Interviewer: The target is a bacterial antibiotic biosynthesis monooxygenase: MEREVIAIWKVRASETERVLGLLPALAAQTRGEEGNIFYSVYRSETDPNEFILHECYADEHAADAHRKSDHYQNIVVAEIIPHLESRTVTVVKKLL

The starting minibinder is: SEEDEEVTEEEVEELLEEVEEFVEEVKELVERIPNPETRSVFRNNVNNFSAEMLRRAREGSLRARRKALRILRSQLEGSKELALLVIQ

This is the structural model for those sequences.
Amino acid sequence: MEREVIAIWKVRASETERVLGLLPALAAQTRGEEGNIFYSVYRSETDPNEFILHECYADEHAADAHRKSDHYQNIVVAEIIPHLESRTVTVVKKLL
Amino acid sequence: SEEDEEVTEEEVEELLEEVEEFVEEVKELVERIPNPETRSVFRNNVNNFSAEMLRRAREGSLRARRKALRILRSQLEGSKELALLVIQ
Repeated sequence: MEREVIAIWKVRASETERVLGLLPALAAQTRGEEGNIFYSVYRSETDPNEFILHECYADEHAADAHRKSDHYQNIVVAEIIPHLESRTVTVVKKLL
Repeated sequence: SEEDEEVTEEEVEELLEEVEEFVEEVKELVERIPNPETRSVFRNNVNNFSAEMLRRAREGSLRARRKALRILRSQLEGSKELALLVIQ
């Protein structure tokens, strides 16, 4: 059962360009995971400090492996999350 | 798919050369970022990831080496794209 996720990161304005510099490695390493189906990062056109992540993993085990990966822990947990004003994560199912 | 293809030493060596040149191109571009704090973050991200992935690309099976190089190339493409955005 595929696991599809939409995450929204609202970054503290003083840290947004720092986060931009971290995204290329995060995306490339996530796409390199055996169980990643896709990983896309978007920047809001109406709020330059807001990023939307659209992710899909082969199953729950693959999604869990992503959260336990070195790149998730070293980049997302250690370097991004502390600078977020808010973070939402929604598991989704494609209807159309 | 690319994962199903036979991997040759010639393919890996050609890709390694391509990626090494691309690393230098992106490092030069990053130094053009005006804001020193932003420049430092981009530089550190590129330098650290490049060093690790190039280490993997010089060791191990041909398939593992090719995978490391493809991942690094993908990161470099993203770093270049975002560096150009920030330079504007």

Designer: Every structure and outcome here is a prediction, with no binding measurement behind it.

Interviewer: The first variant changes the binder's E to A at position 21 and S to E at position 74. What happens?

Designer: E21 has no steady target contact, and S74 grazes the target's A28 and R31. Computed binding is about level, so the starting design remains the incumbent. E74 meets A28 and forms a salt bridge with R31, which may only repay the cost of shedding water.

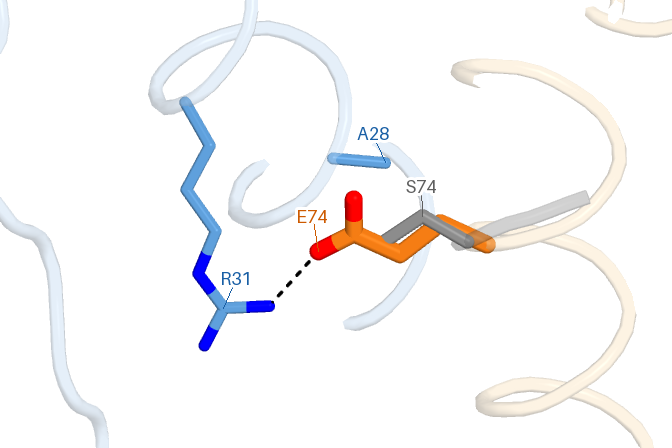
S to E at position 74, with the old side chain gray, the new one orange, and target A28 and R31 blue. Throughout, dashed lines are the polar contacts of just the one model drawn; the text goes by what most predictions agree on, which may be fewer bonds.

Interviewer: What about V to L at position 41?

Designer: V41 rests against the target's R18, G21 and L22. The variant ranks far lower and cannot be placed reliably on the target. Leucine may be too long for a spot so near the target's backbone.

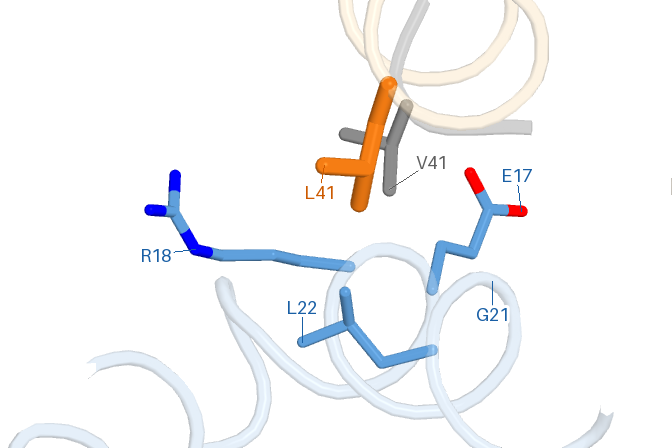
V to L at position 41, with target E17, R18, G21 and L22.

Interviewer: And S to Y at position 74 with L to Y at position 82?

Designer: S74 skims target A28 and R31, while L82 covers target L20 and P24. The calculation strongly disfavors the pair and finds no convincing binding mode. Either ring could be crowding the interface.

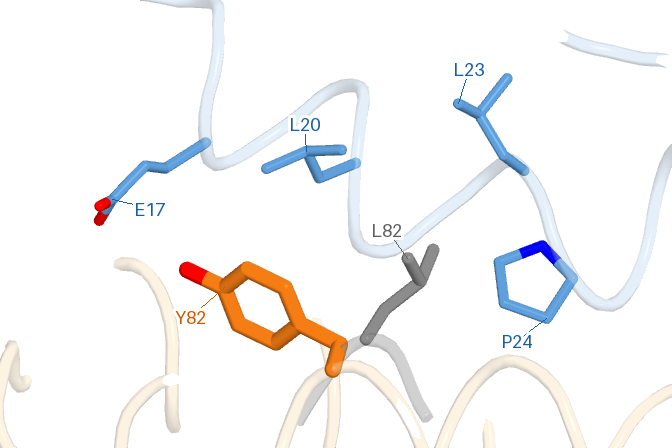
L to Y at position 82, overlaid on the earlier design's pose, with target E17, L20, L23 and P24.

Interviewer: What does Q to F at position 75 do?

Designer: Q75 lies across the target's P24 and A25. Computed binding goes up sharply, and this becomes the incumbent. F75 keeps both partners, and a flat, nonpolar ring probably suits proline and alanine better than an amide does. Binder S74 also settles against target A28, while binder K67 loses its hydrogen bond to the backbone of target G32.

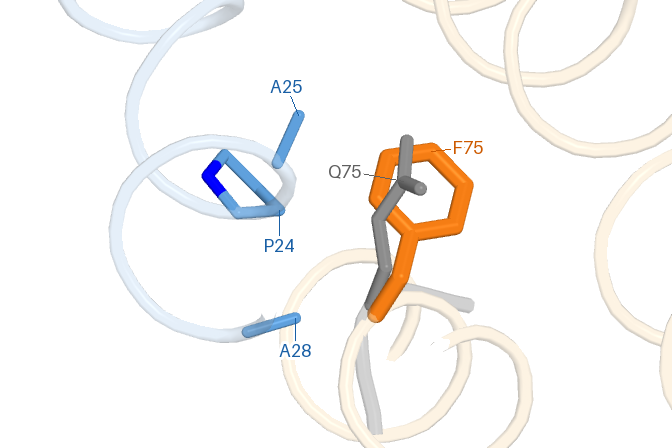
Q to F at position 75, with target P24, A25 and A28.

Interviewer: How about F to Q at position 49 with S to Q at position 74?

Designer: F49 contacts target A25 and Q29, and S74 contacts target A28. The predicted effect is negative, so neither change stays. Q49 keeps A25 and hydrogen-bonds to Q29, Q74 hydrogen-bonds to target R31, and binder K67 regains its bond. These bonds may not make up for the lost nonpolar surface, though the two changes are not separated.

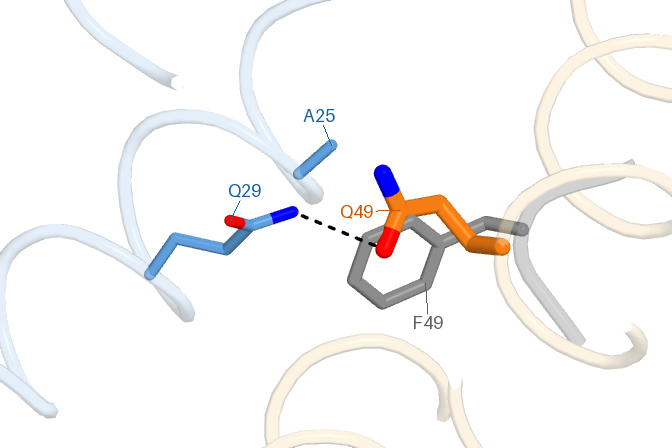
F to Q at position 49, with target A25 and Q29.

Interviewer: Next is N to Q at position 45 with M to F at position 53.

Designer: N45 hydrogen-bonds to the backbone of target G21, and M53 has no steady partner on the target. This variant outperforms the incumbent in silico and replaces it. Q45 now leans on target L22, and F53 reaches target Q29. Binder V41 and I71 also pick up target G21 and G32, respectively. A broader contact surface is the likely reason, but neither change can take the credit alone.

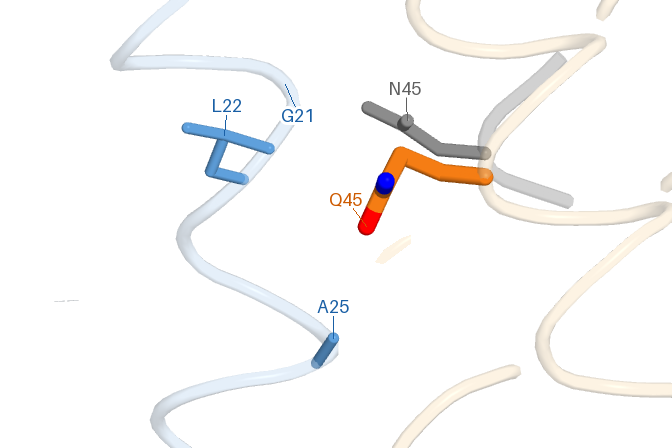
N to Q at position 45, with target G21, L22 and A25.

Interviewer: And S to A at position 40 with V to I at position 86?

Designer: S40 makes no lasting target contact, and V86 brushes target E17 and L20. The ranking hardly moves, and the incumbent stands. I86 sits more fully against L20, apparently too peripheral a contact to matter.

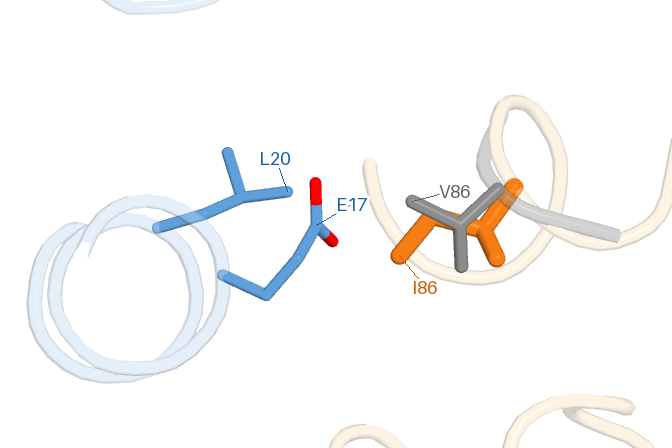
V to I at position 86, with target E17 and L20.

Interviewer: What follows from I to L at position 71 with F to A at position 75?

Designer: I71 spans target A28, Q29 and G32, and F75 covers target P24 and A25. The variant ranks lower. L71 retains only G32, and A75 just grazes P24 and A28. Losing the ring plausibly outweighs the contacts gained elsewhere with target E17 and L22, although this pair cannot establish that.

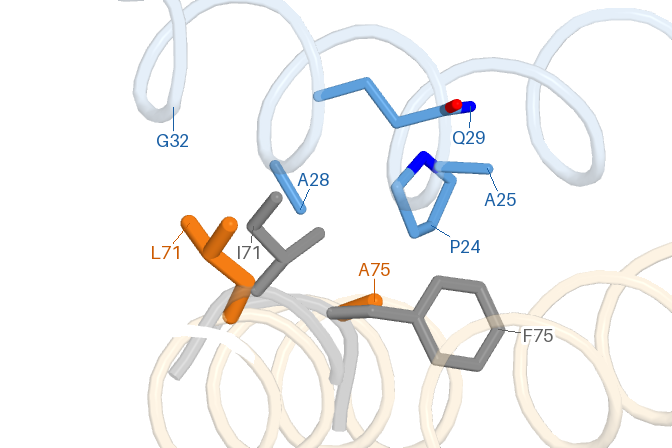
I to L at position 71 and F to A at position 75, with target P24, A25, A28, Q29 and G32.

Interviewer: What about S to A at position 40 with F to V at position 49?

Designer: S40 has no steady target partner, while F49 meets target A25 and Q29. The predicted effect is roughly neutral, and the pair is not kept. V49 holds both contacts, suggesting a smaller nonpolar residue can serve. Elsewhere, gains and losses may cancel: binder E37 forms a salt bridge with target R18 but nears the like-charged target E15, and binder I71 and S74 lose contacts.

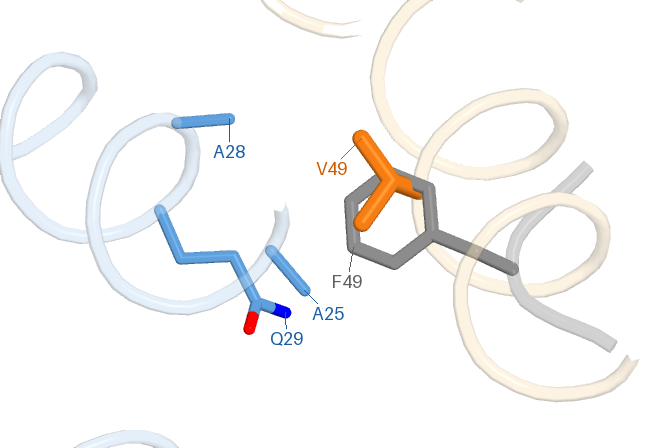
F to V at position 49, with target A25, A28 and Q29.

Interviewer: And K to Y at position 67?

Designer: In the incumbent, K67 only skims target G32. Computed binding goes down steeply, with no dependable placement of the binder. The ring may fit poorly, or the lost charge may matter, but the contacts don't settle it.

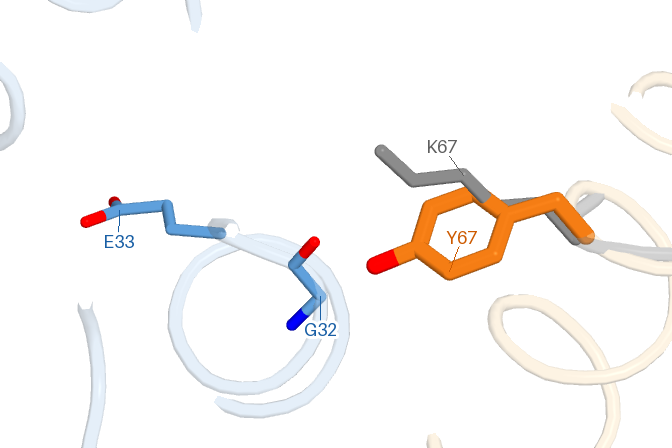
K to Y at position 67, overlaid on the earlier design's pose, with target G32 and E33.

Interviewer: What does F to A at position 75 do alone?

Designer: It removes the ring lying over target P24 and A25, and the predicted effect is strongly negative. A75 scarcely reaches those residues or target A28, so a methyl group seems too small to fill the space. The drop was milder alongside leucine at binder position 71, for reasons the contacts leave unclear.

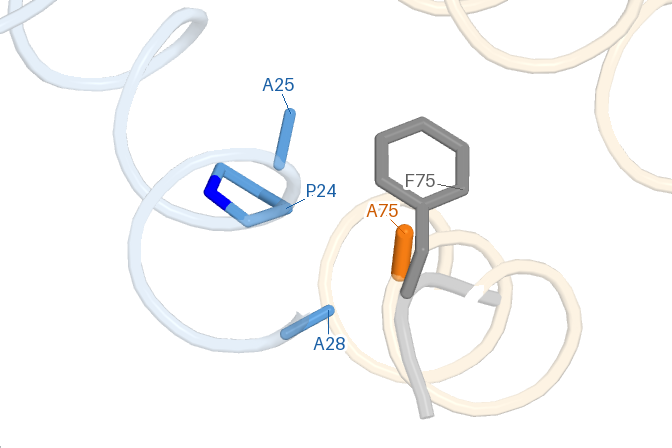
F to A at position 75, with target P24, A25 and A28.

Interviewer: And V to I at position 86 by itself?

Designer: V86 lightly touches target E17 and L20. The variant ranks about even with the incumbent, which stays. I86 again rests on L20, and the extra carbon seems to add little.

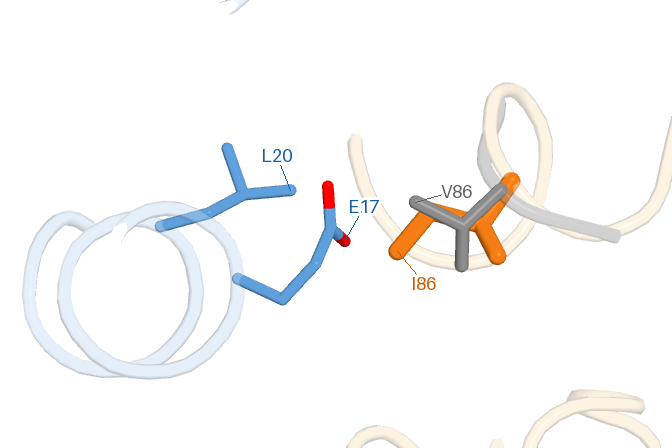
V to I at position 86, with target E17 and L20.

Interviewer: How does I to E at position 71 fare with F to R at position 75?

Designer: I71 contacts target A28, Q29 and G32, and F75 contacts target P24 and A25. The pair underperforms badly in silico, leaving the complex uncertain. Burying charges against this largely nonpolar stretch is probably costly, though either change could be responsible.

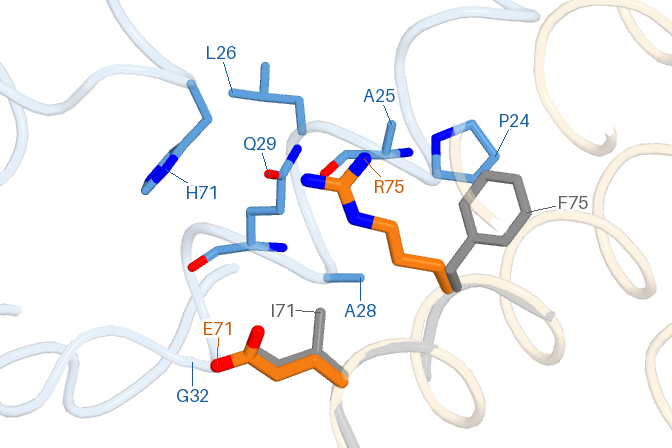
I to E at position 71 and F to R at position 75, overlaid on the earlier design's pose, with target residues including P24, A25, A28, Q29 and G32.

Interviewer: What about S to W at position 74 with F to M at position 75?

Designer: S74 sits against target A28, and F75 against target P24 and A25. The variant is heavily disfavored by the calculation, and no trustworthy arrangement emerges. Tryptophan may be too bulky, flexible methionine may replace the ring poorly, or both.

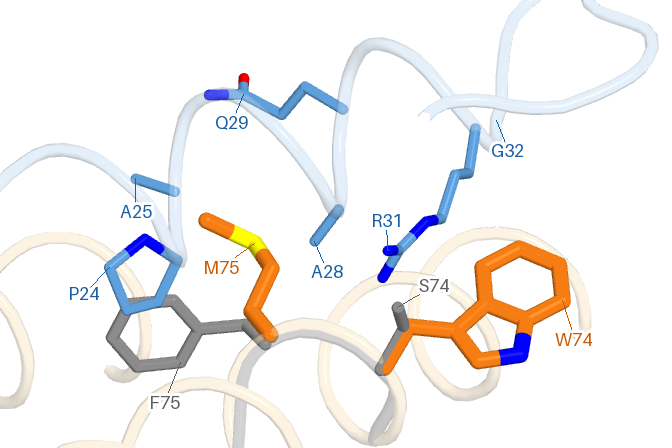
S to W at position 74 and F to M at position 75, overlaid on the earlier design's pose, with target residues including P24, A25, A28 and R31.

Interviewer: And I to T at position 71 with S to T at position 79?

Designer: I71 touches target A28, Q29 and G32, and S79 touches target P24. Computed binding is essentially unchanged, so the incumbent holds. T71 keeps A28 and Q29, and T79 keeps P24. Threonine branches like isoleucine and has a hydroxyl like serine, which may preserve enough of each.

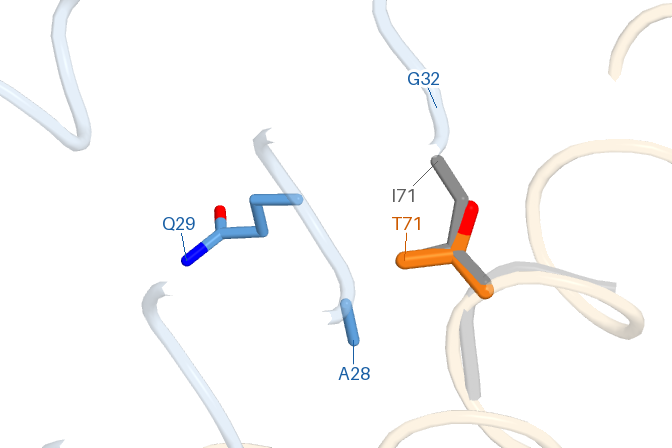
I to T at position 71, with target A28, Q29 and G32.

Interviewer: What comes of A to K at position 64?

Designer: A64 has no regular contact with the target. The calculation shows no real preference, and the change is not adopted. K64 finds no partner either, which probably explains it.

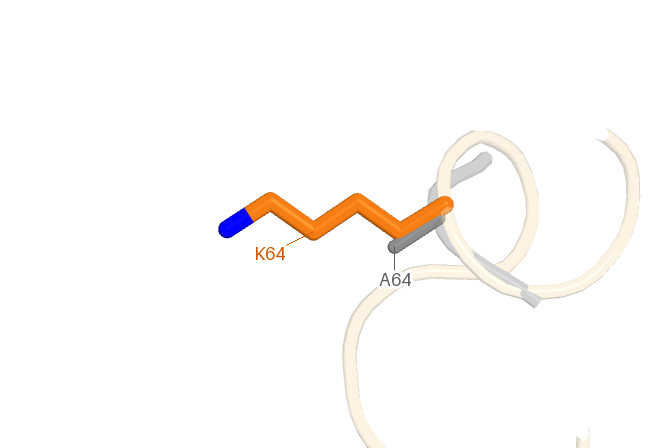
A to K at position 64, with no target residue near enough to draw.

Interviewer: How about S to G at position 1 with F to D at position 49?

Designer: S1 makes no steady target contact, while F49 lies on target A25 and Q29. This variant ranks much lower. G1 stays unengaged, and D49 hydrogen-bonds to Q29 but gives up A25. A charge replacing nonpolar contact is the likelier cause, though it is not isolated.

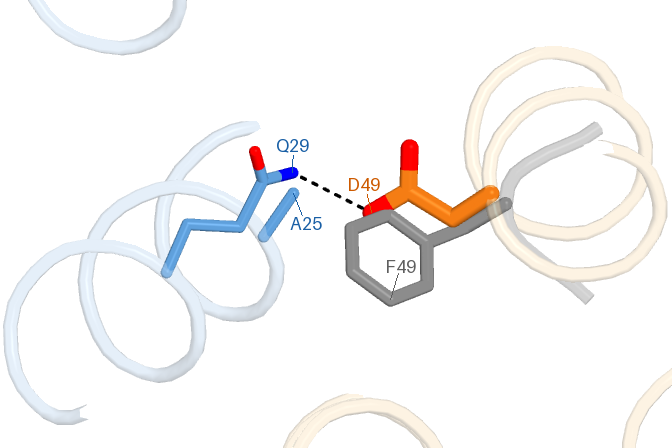
F to D at position 49, with target A25 and Q29.

Interviewer: And L to F at position 82?

Designer: L82 nestles against target L20 and P24. Computed binding goes far down. F82 touches the same residues, so the contacts alone don't explain it. Together with the earlier tyrosine variant, it suggests that this spot fits leucine's shape better than a ring.

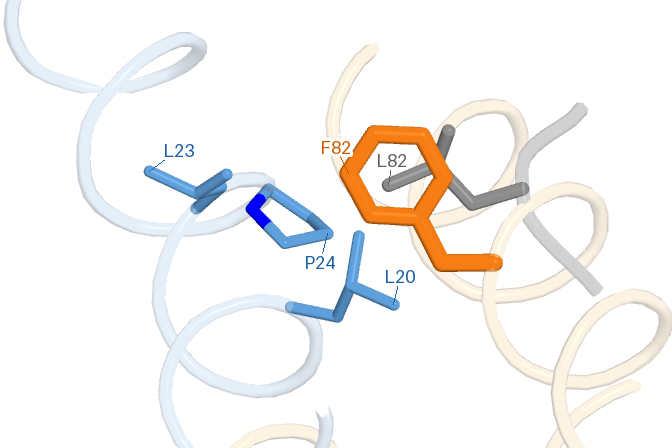
L to F at position 82, with target L20, L23 and P24.

Interviewer: What about S to H at position 1 with Q to F at position 45?

Designer: S1 lacks a steady target partner, and Q45 leans on target L22. The predicted effect is large and negative. H1 remains unengaged, while F45 contacts target G21 and L22, and binder V41 loses G21. The ring may disturb its neighbor's fit, although a role for position 1 is not excluded.

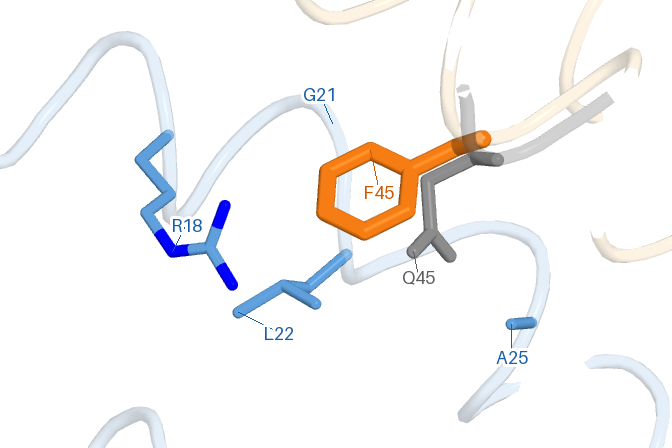
Q to F at position 45, with target R18, G21, L22 and A25.

Interviewer: Which design is best overall?

Designer: The one carrying Q to F at position 75, N to Q at position 45 and M to F at position 53. It ranks far higher than the start, and its interface is predicted with confidence.

Its sequence is: SEEDEEVTEEEVEELLEEVEEFVEEVKELVERIPNPETRSVFRNQVNNFSAEFLRRAREGSLRARRKALRILRSFLEGSKELALLVIQ

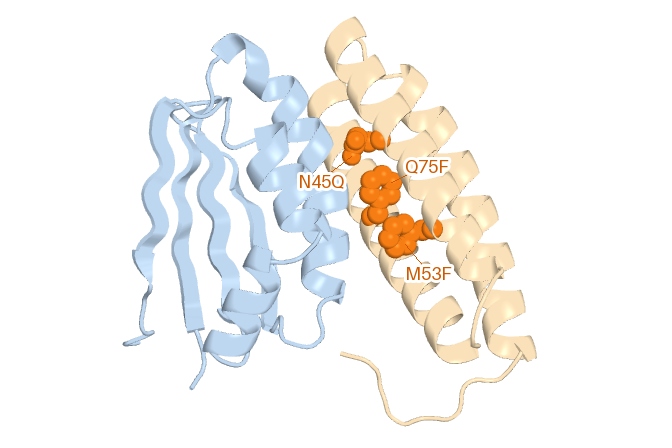
The whole final complex, with the target pale blue, the binder pale orange, and side chains that differ from the start as orange spheres.

Interviewer: So what does this target want from a binder?

Designer: The predictions favor closely fitted, mostly nonpolar contact from the binder's second and third helices along the target's helical stretch from R18 to G32. The clearest preferences are phenylalanine at binder position 75 over target P24 and A25, leucine at 82 against target L20 and P24, and valine at 41 beside target R18 and G21.

Binder position 49 appears to need a nonpolar side chain, either phenylalanine or valine. Binder Q45 and F53 are favored as a pair, reaching target L22 and Q29. Isoleucine at 71 and serine at 74 and 79 complete the binder's face, with threonine tolerated at 71 and 79.

The predictions argue against leucine at binder position 41, rings at 67 or 82, and alanine at 75. Paired changes also caution against rings at 45 or 74 and charges at 49, 71 or 75. Added hydrogen bonds and salt bridges bring no evident gain in these variants, so the calculation favors matching the shape of the nonpolar surface first.